Shaping a minibinder for a bacterial Mrr-like domain

An arginine, with its long arm and positively charged tip, stands near the start of the target chain, at a site that mixes small, oily and polar side chains. The target is a bacterial restriction system protein containing an Mrr-like N-terminal domain, and the binder is a 94-residue minibinder. All structures and outcomes here come from computer prediction, not from measurement.

The target sequence: MLGLFVISRWRLKRAVRQVIAIFRQNSALDKKTAKTIDELGLKPRGFTEGMFRGRDFKPHALNALVKAGIIKGTGDGRLYLAEDALMASGIEGRIYPH

The starting binder: PPLEGLSPEERQAVLDVGYEKFFQGIQALYAEYEASGKKMSKEEFVAKAVAIFEKNLGDLEDEKKEFVKRLEAAPSVEEAIKKAVLIYLLMVQQ

Modelled complex:
């Protein structure tokens, strides 16, 4: 993760959109429907897999979204997208008047 | 950071490094807060977070003003960290 000296804003922007879409596609939108990283297909590639398939920036985007409070944990290893937090954030182009 | 004499692509690459170092710095600051037993005040956390912004993104004066404003308004360190990371995400989404 921290070795990404040349991750472009475009690649990170795309990864953020992809992660959000994955949570929506899996309906992981609240504590009751929360899903694991494995169920969402967001497991970081292992050293072996990363060596053969190239870099995947979705785990970095996931980490940032979690730390920003946009993706939340249930305390048992499952995650969900907090749509209210996402809409308030302005990441997808704000719709709420403030 | 000096951006003079760089192409637009080179300038953006330097800024992208600054964004990532800023994010790394914010995460390390929060780890320091946790390791201290959460004894760092919100005001001390914000001062250190602003220093991290200045170190890595010092040319972004308008963004710095917004960063300071949002973090000072946070009710706690936990909320300040969320706002700092959100601002990172917003800067890289532009």
């Amino acid at each position: 993760m921290l070795g990404l000296f040349v991750i472009s804003r475009w690649r990170l922007k795309r990864a953020v959109r992809q992660v959000i879409a994955i949570f929506r596609q899996n309906s992981a939108l609240d504590k009751k429907t929360a899903k694991t990283i494995d169920e969402l297909g967001l497991k970081p590639r292992g050293f072996t897999e990363g060596m053969f398939r190239g870099r995947d920036f979705k785990p970095h985007a996931l980490n940032a979204l979690v730390k920003a409070g946009i993706i939340k944990g249930t305390g048992d290893g499952r995650l969900y997208l907090a749509e209210d937090a996402l809409m308030a954030s302005g990441i997808e182009g704000r719709i709420y008047p403030h | 950071p000096p951006l003079e004499g760089l192409s637009p692509e080179e300038r953006q690459a330097v800024l992208d490094v600054g964004y990532e170092k800023f994010f790394q710095g914010i995460q390390a600051l929060y780890a320091e807060y946790e390791a201290s037993g959460k004894k760092m005040s919100k005001e001390e956390f914000v001062a250190k977070a602003v220093a991290i912004f200045e170190k890595n993104l010092g040319d972004l004066e308008d963004e710095k003003k917004e960063f300071v404003k949002r973090l000072e308004a946070a009710p706690s360190v936990e909320e300040a960290i969320k706002k700092a990371v959100l601002i990172y995400l917003l800067m890289v989404q532009q």

The binder meets the target mainly through its first and fourth helices. Each round makes one or more swaps in the baseline, meaning the best design so far, and is compared with it.

What does Y19->D do in the binder's first helix? It is predicted to be very harmful. The tyrosine has no steady contact with the target, yet with aspartate the binder finds no reliable placement. Lost contacts cannot explain this, though a short acid may sit poorly beside the binder's acidic D16 and E20. The baseline stays.

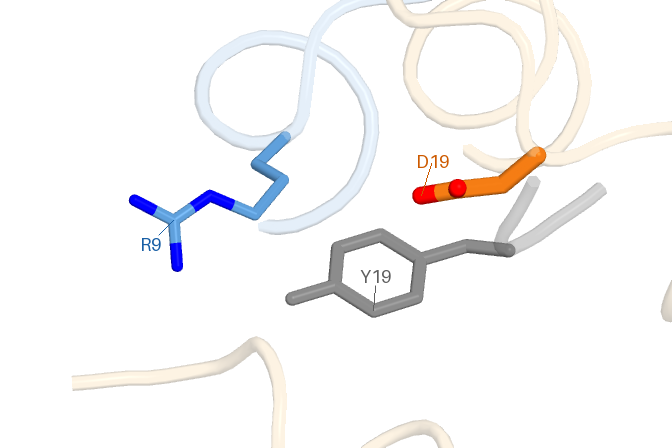
Y19->D overlaid on the baseline near target R9, with the old side chain gray, the new one orange and target residues blue. In every panel, a dashed line is a polar contact in that particular model; a bond that most other predictions lack is treated as absent in the text.

How does Q12->E fare in the same helix? This swap is predicted to be harmful and is dropped. The glutamine hydrogen-bonds to target R9 and rests against it. Glutamate forms a salt bridge with that arginine instead, as does binder D16, but hydrogen bonds disappear between binder E20 and target H60 and between binder Q94 and R9. Pairing opposite charges here seems to cost more elsewhere than it earns.

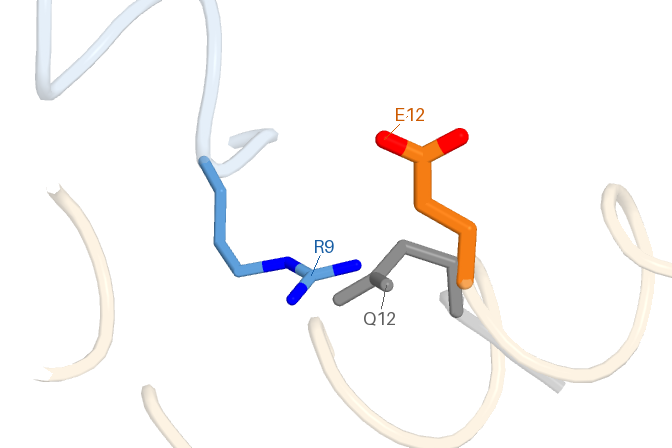
Q12->E beside target R9.

What comes of L86->V in the fourth helix? It is predicted to be helpful and becomes the baseline. Leucine lies against target S89 and I91, while the shorter valine reaches only S89. Binder K82 gains target G69, although binder D16 loses target S8 and binder L89 loses target L65. The smaller side chain may let the helix settle differently, but the contacts give no clear reason for the gain.

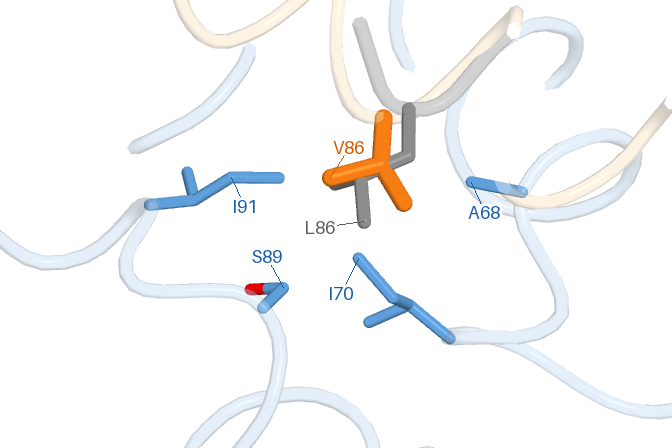
L86->V with target A68, I70, S89 and I91.

And K82->R + L89->F, both in the fourth helix? Together they are predicted to be very harmful, so neither is kept. In the baseline, the lysine leans on target A68 and G69, and the leucine on target A64 and I91. The variant has no dependable binding position. A rigid ring may crowd the leucine's spot, but either swap could be responsible.

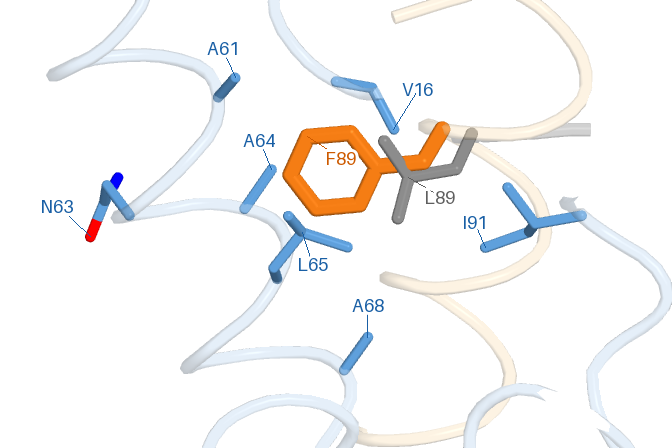
L89->F overlaid on the baseline among target V16, A64, L65, A68 and I91.

What happens with F23->R in the first helix? The round is predicted to be very harmful, and the baseline stands. Phenylalanine covers target H60 and A64, whereas the arginine variant cannot be placed with any certainty. A flexible, charged side chain is probably a poor substitute for a broad, oily ring on this patch.

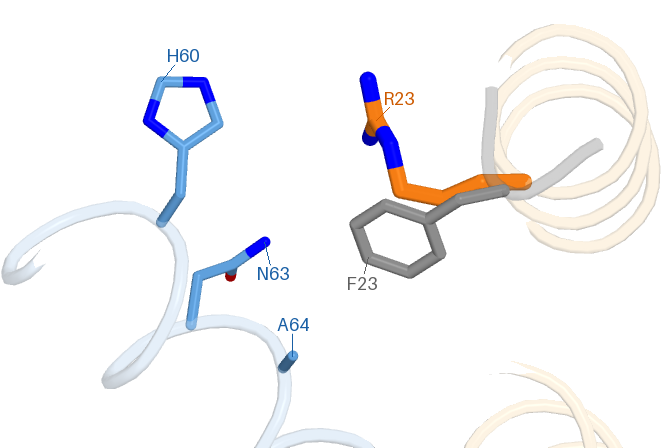
F23->R facing target H60, N63 and A64.

Where does V17->Y + K82->Y lead, with one swap in each contacting helix? The pair is predicted to be very harmful and is discarded. Binder V17 touches target V6 and binder K82 touches target A68 and G69, but with both tyrosines no convincing complex emerges. The added bulk may not fit, though the round cannot show at which position.

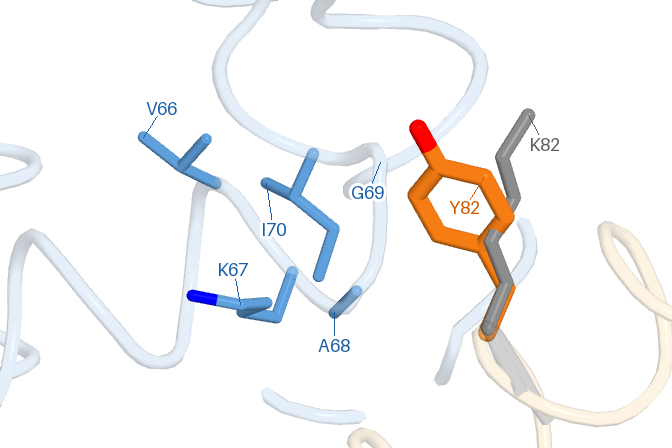
K82->Y overlaid on the baseline beside target K67, A68 and G69.

What is the effect of I87->K in the fourth helix? It is predicted to be very harmful, so isoleucine remains. Neither side chain holds a steady contact with the target, yet the binder shifts and its Q12 loses the hydrogen bond to target R9. Perhaps the isoleucine supports the binder's own fold, which would let a charge here disturb the interface indirectly.

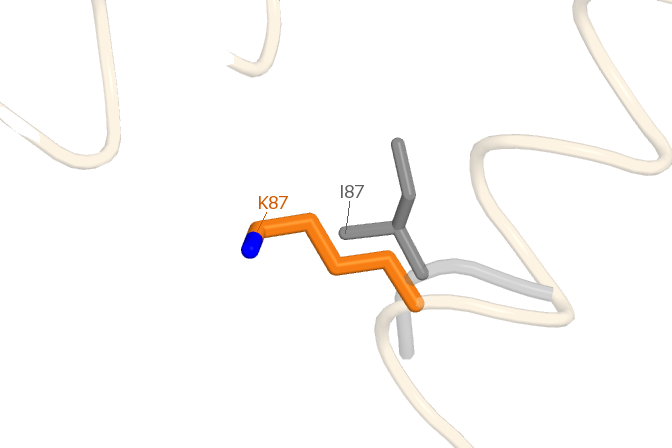
I87->K with the two designs overlaid and no target residue near enough to show.

How about Q12->A + D16->A in the first helix? This combination is predicted to be very harmful and goes no further. Binder Q12 hydrogen-bonds to target R9, and binder D16 grazes the target from V6 to R9. With alanines, the binder has no clear place to sit. Polar side chains probably help locate this helix, although the separate roles of the pair remain unresolved.

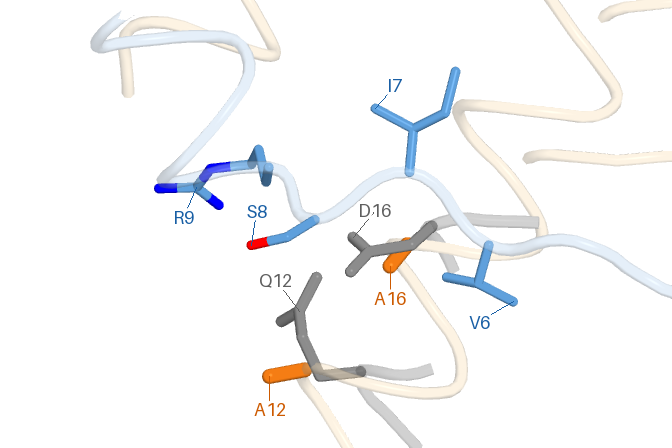
Q12->A + D16->A alongside target V6, I7, S8 and R9.

What does F23->H bring to the first helix? It is predicted to be very harmful, and phenylalanine stays. Histidine only brushes target A64 and gives up the packing against target H60. The hydrogen bonds from binder Q12 to target R9 and from binder Q27 to target N63 also vanish. A ring alone seems insufficient when it is smaller and more polar.

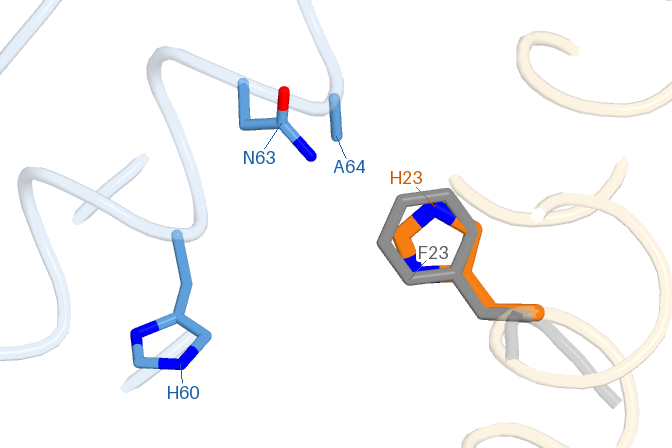
F23->H facing target H60, N63 and A64.

How does Q93->M + Q94->N play out at the binder's tail? The pair is predicted to be helpful, and both swaps join the baseline. Methionine keeps the glutamine's packing and backbone hydrogen bond with target K13, and also reaches target V16, I91, R94 and I95. Binder residue 94 trades a faint touch on target R9 for one on target R94. Binder L90 gains a backbone hydrogen bond to R94, while binder E20 loses its bond to target H60. A flexible, oily side chain plausibly suits this largely nonpolar patch, but neither swap is tested alone.

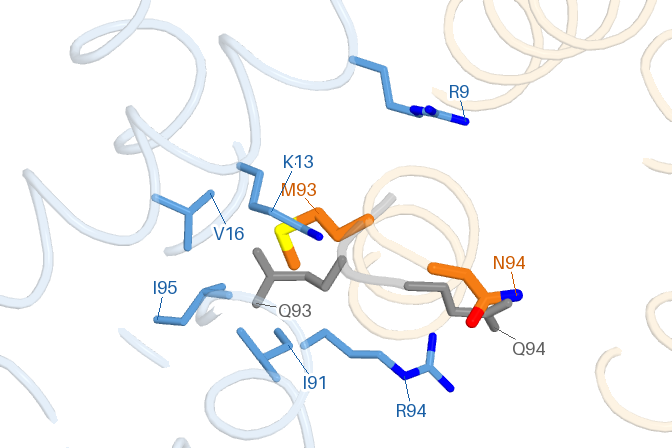
Q93->M + Q94->N with target R9, K13, V16, I91, R94 and I95.

What follows from L90->P in the fourth helix? It is predicted to be very harmful and is left behind. Leucine nestles against target I91 and R94 and makes a backbone hydrogen bond to the latter. The proline variant yields no trustworthy arrangement. Proline lacks the backbone NH that a helix relies on, so it probably distorts this stretch as well as removing the leucine's packing.

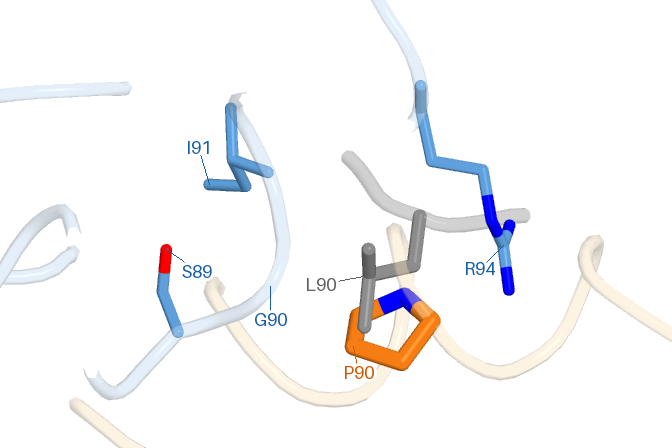
L90->P overlaid on the baseline near target S89, G90, I91 and R94.

What does Y19->R do in the first helix? It is predicted to be helpful and is carried forward. Where tyrosine has no lasting contact, arginine hydrogen-bonds to the backbone of target I7 and lies along target R9. Binder D16 regains target S8, binder E20 recovers its bond to target H60, and binder Y88 picks up target A64. In exchange, binder L90 lets go of target R94 and binder M93 of target I95. Arginine's reach and hydrogen-bond donors, both missing from aspartate, appear to outweigh the like charge of R9.

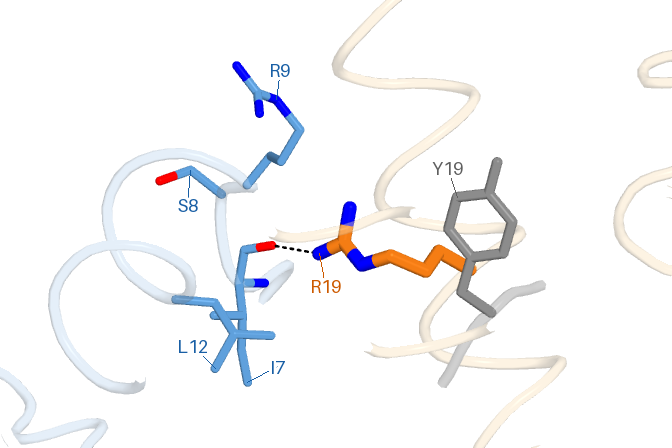
Y19->R beside target I7, S8, R9 and L12.

How does V85->L turn out in the fourth helix? The swap is predicted to be harmless, but with no gain the baseline keeps valine. Leucine still meets target K67 and A68 and loses target A64, while binder Y88 gains target L12. This position seems to accept either oily side chain.

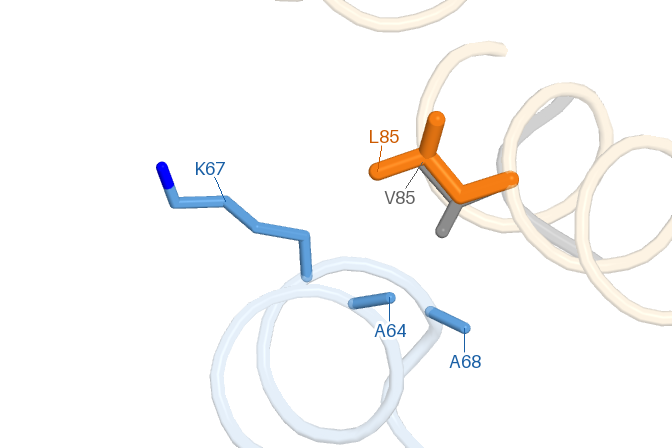
V85->L against target A64, K67 and A68.

And K82->A in the same helix? It is predicted to be harmless, leaving the baseline as it is. Alanine holds on to target A68 but not G69, and binder V86 now touches A68 too. The lysine's length and charge therefore look dispensable, though this does not show whether larger residues would fit.

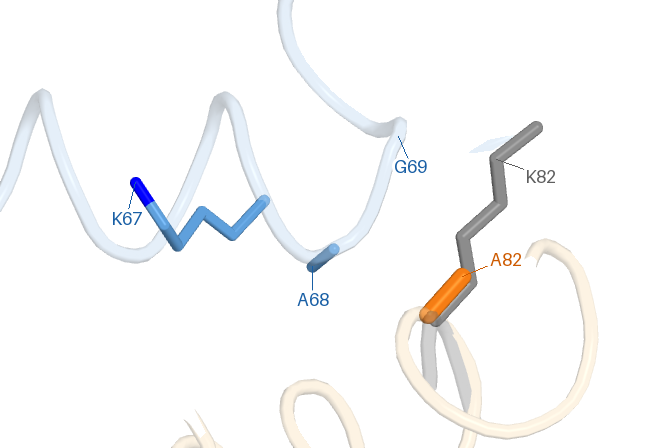
K82->A near target K67, A68 and G69.

What comes of A13->K + V86->L, in the first and fourth helices? Together they are predicted to be harmless, and they are not adopted. Binder position 13 has no steady target contact either way. The restored leucine touches target S89, just as valine does, and binder Y88 gains target L12. Valine's earlier advantage may depend on its surroundings, or the lysine may mask a difference.

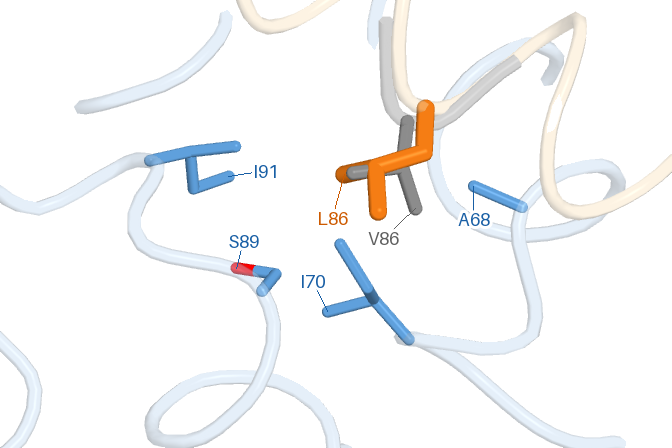
V86->L with target A68, I70, S89 and I91.

What happens with F23->T in the first helix? It is predicted to be very harmful and is set aside. The binder shifts, and threonine lands on target R9 instead of H60 and A64. Binder D16 forms a salt bridge with R9 but leaves target S8. Binder R19 loses its bond to target I7 and sits close to R9's like charge, and binder E20 moves from H60 to R9. As with arginine and histidine, losing the large nonpolar ring seems to unseat the helix.

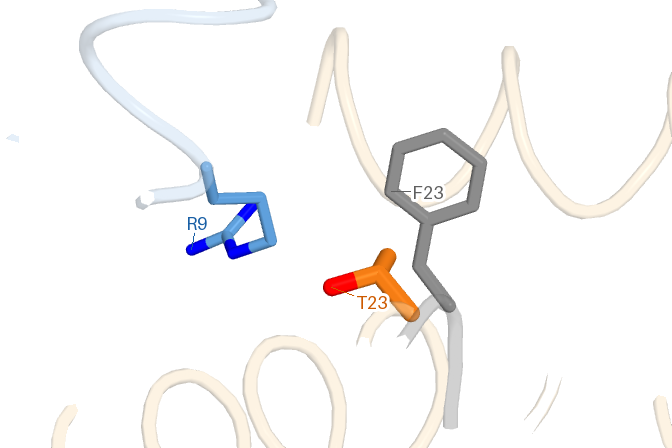
F23->T with the two designs overlaid near target R9.

The best design overall carries Y19->R + L86->V + Q93->M + Q94->N. It is predicted to be far better than the start, with a confidently modelled interface.

Its sequence: PPLEGLSPEERQAVLDVGREKFFQGIQALYAEYEASGKKMSKEEFVAKAVAIFEKNLGDLEDEKKEFVKRLEAAPSVEEAIKKAVVIYLLMVMN

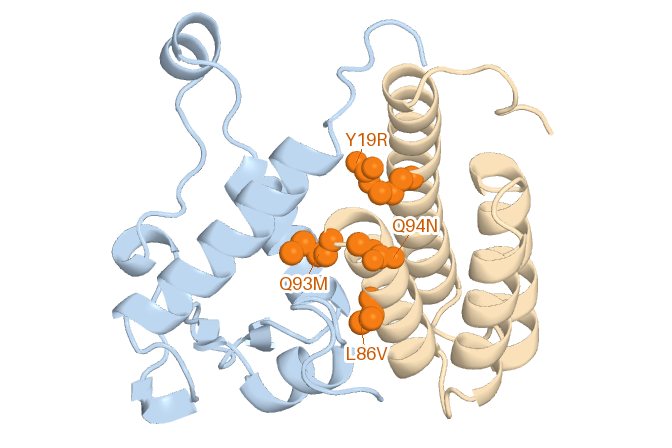
The final complex, with the target pale blue, the binder pale orange and the side chains that differ from the start as orange spheres.

For this target, the predictions favor a first helix with phenylalanine at binder position 23, covering target H60 and A64. Polar side chains flank it: Q12 and D16 by target R9, R19 reaching the backbone of target I7, E20 bonding to target H60 and Q27 to target N63. In the fourth helix they favor oily residues at 85, 86, 89, 90 and 93, spread over the target's A64, L65, A68, S89, I91 and V16, with binder Y88 bonding to target H60. Binder positions 82 and 85 allow some latitude.

The predictions argue against smaller or charged replacements for binder F23, an acid at 12 or 19, lysine at 87 and proline at 90. Stripping both 12 and 16 to alanine also fares badly, as do the bulkier pairs tried at 17 and 82 and at 82 and 89. A salt bridge to target R9 is no sure gain when the surrounding hydrogen bonds give way.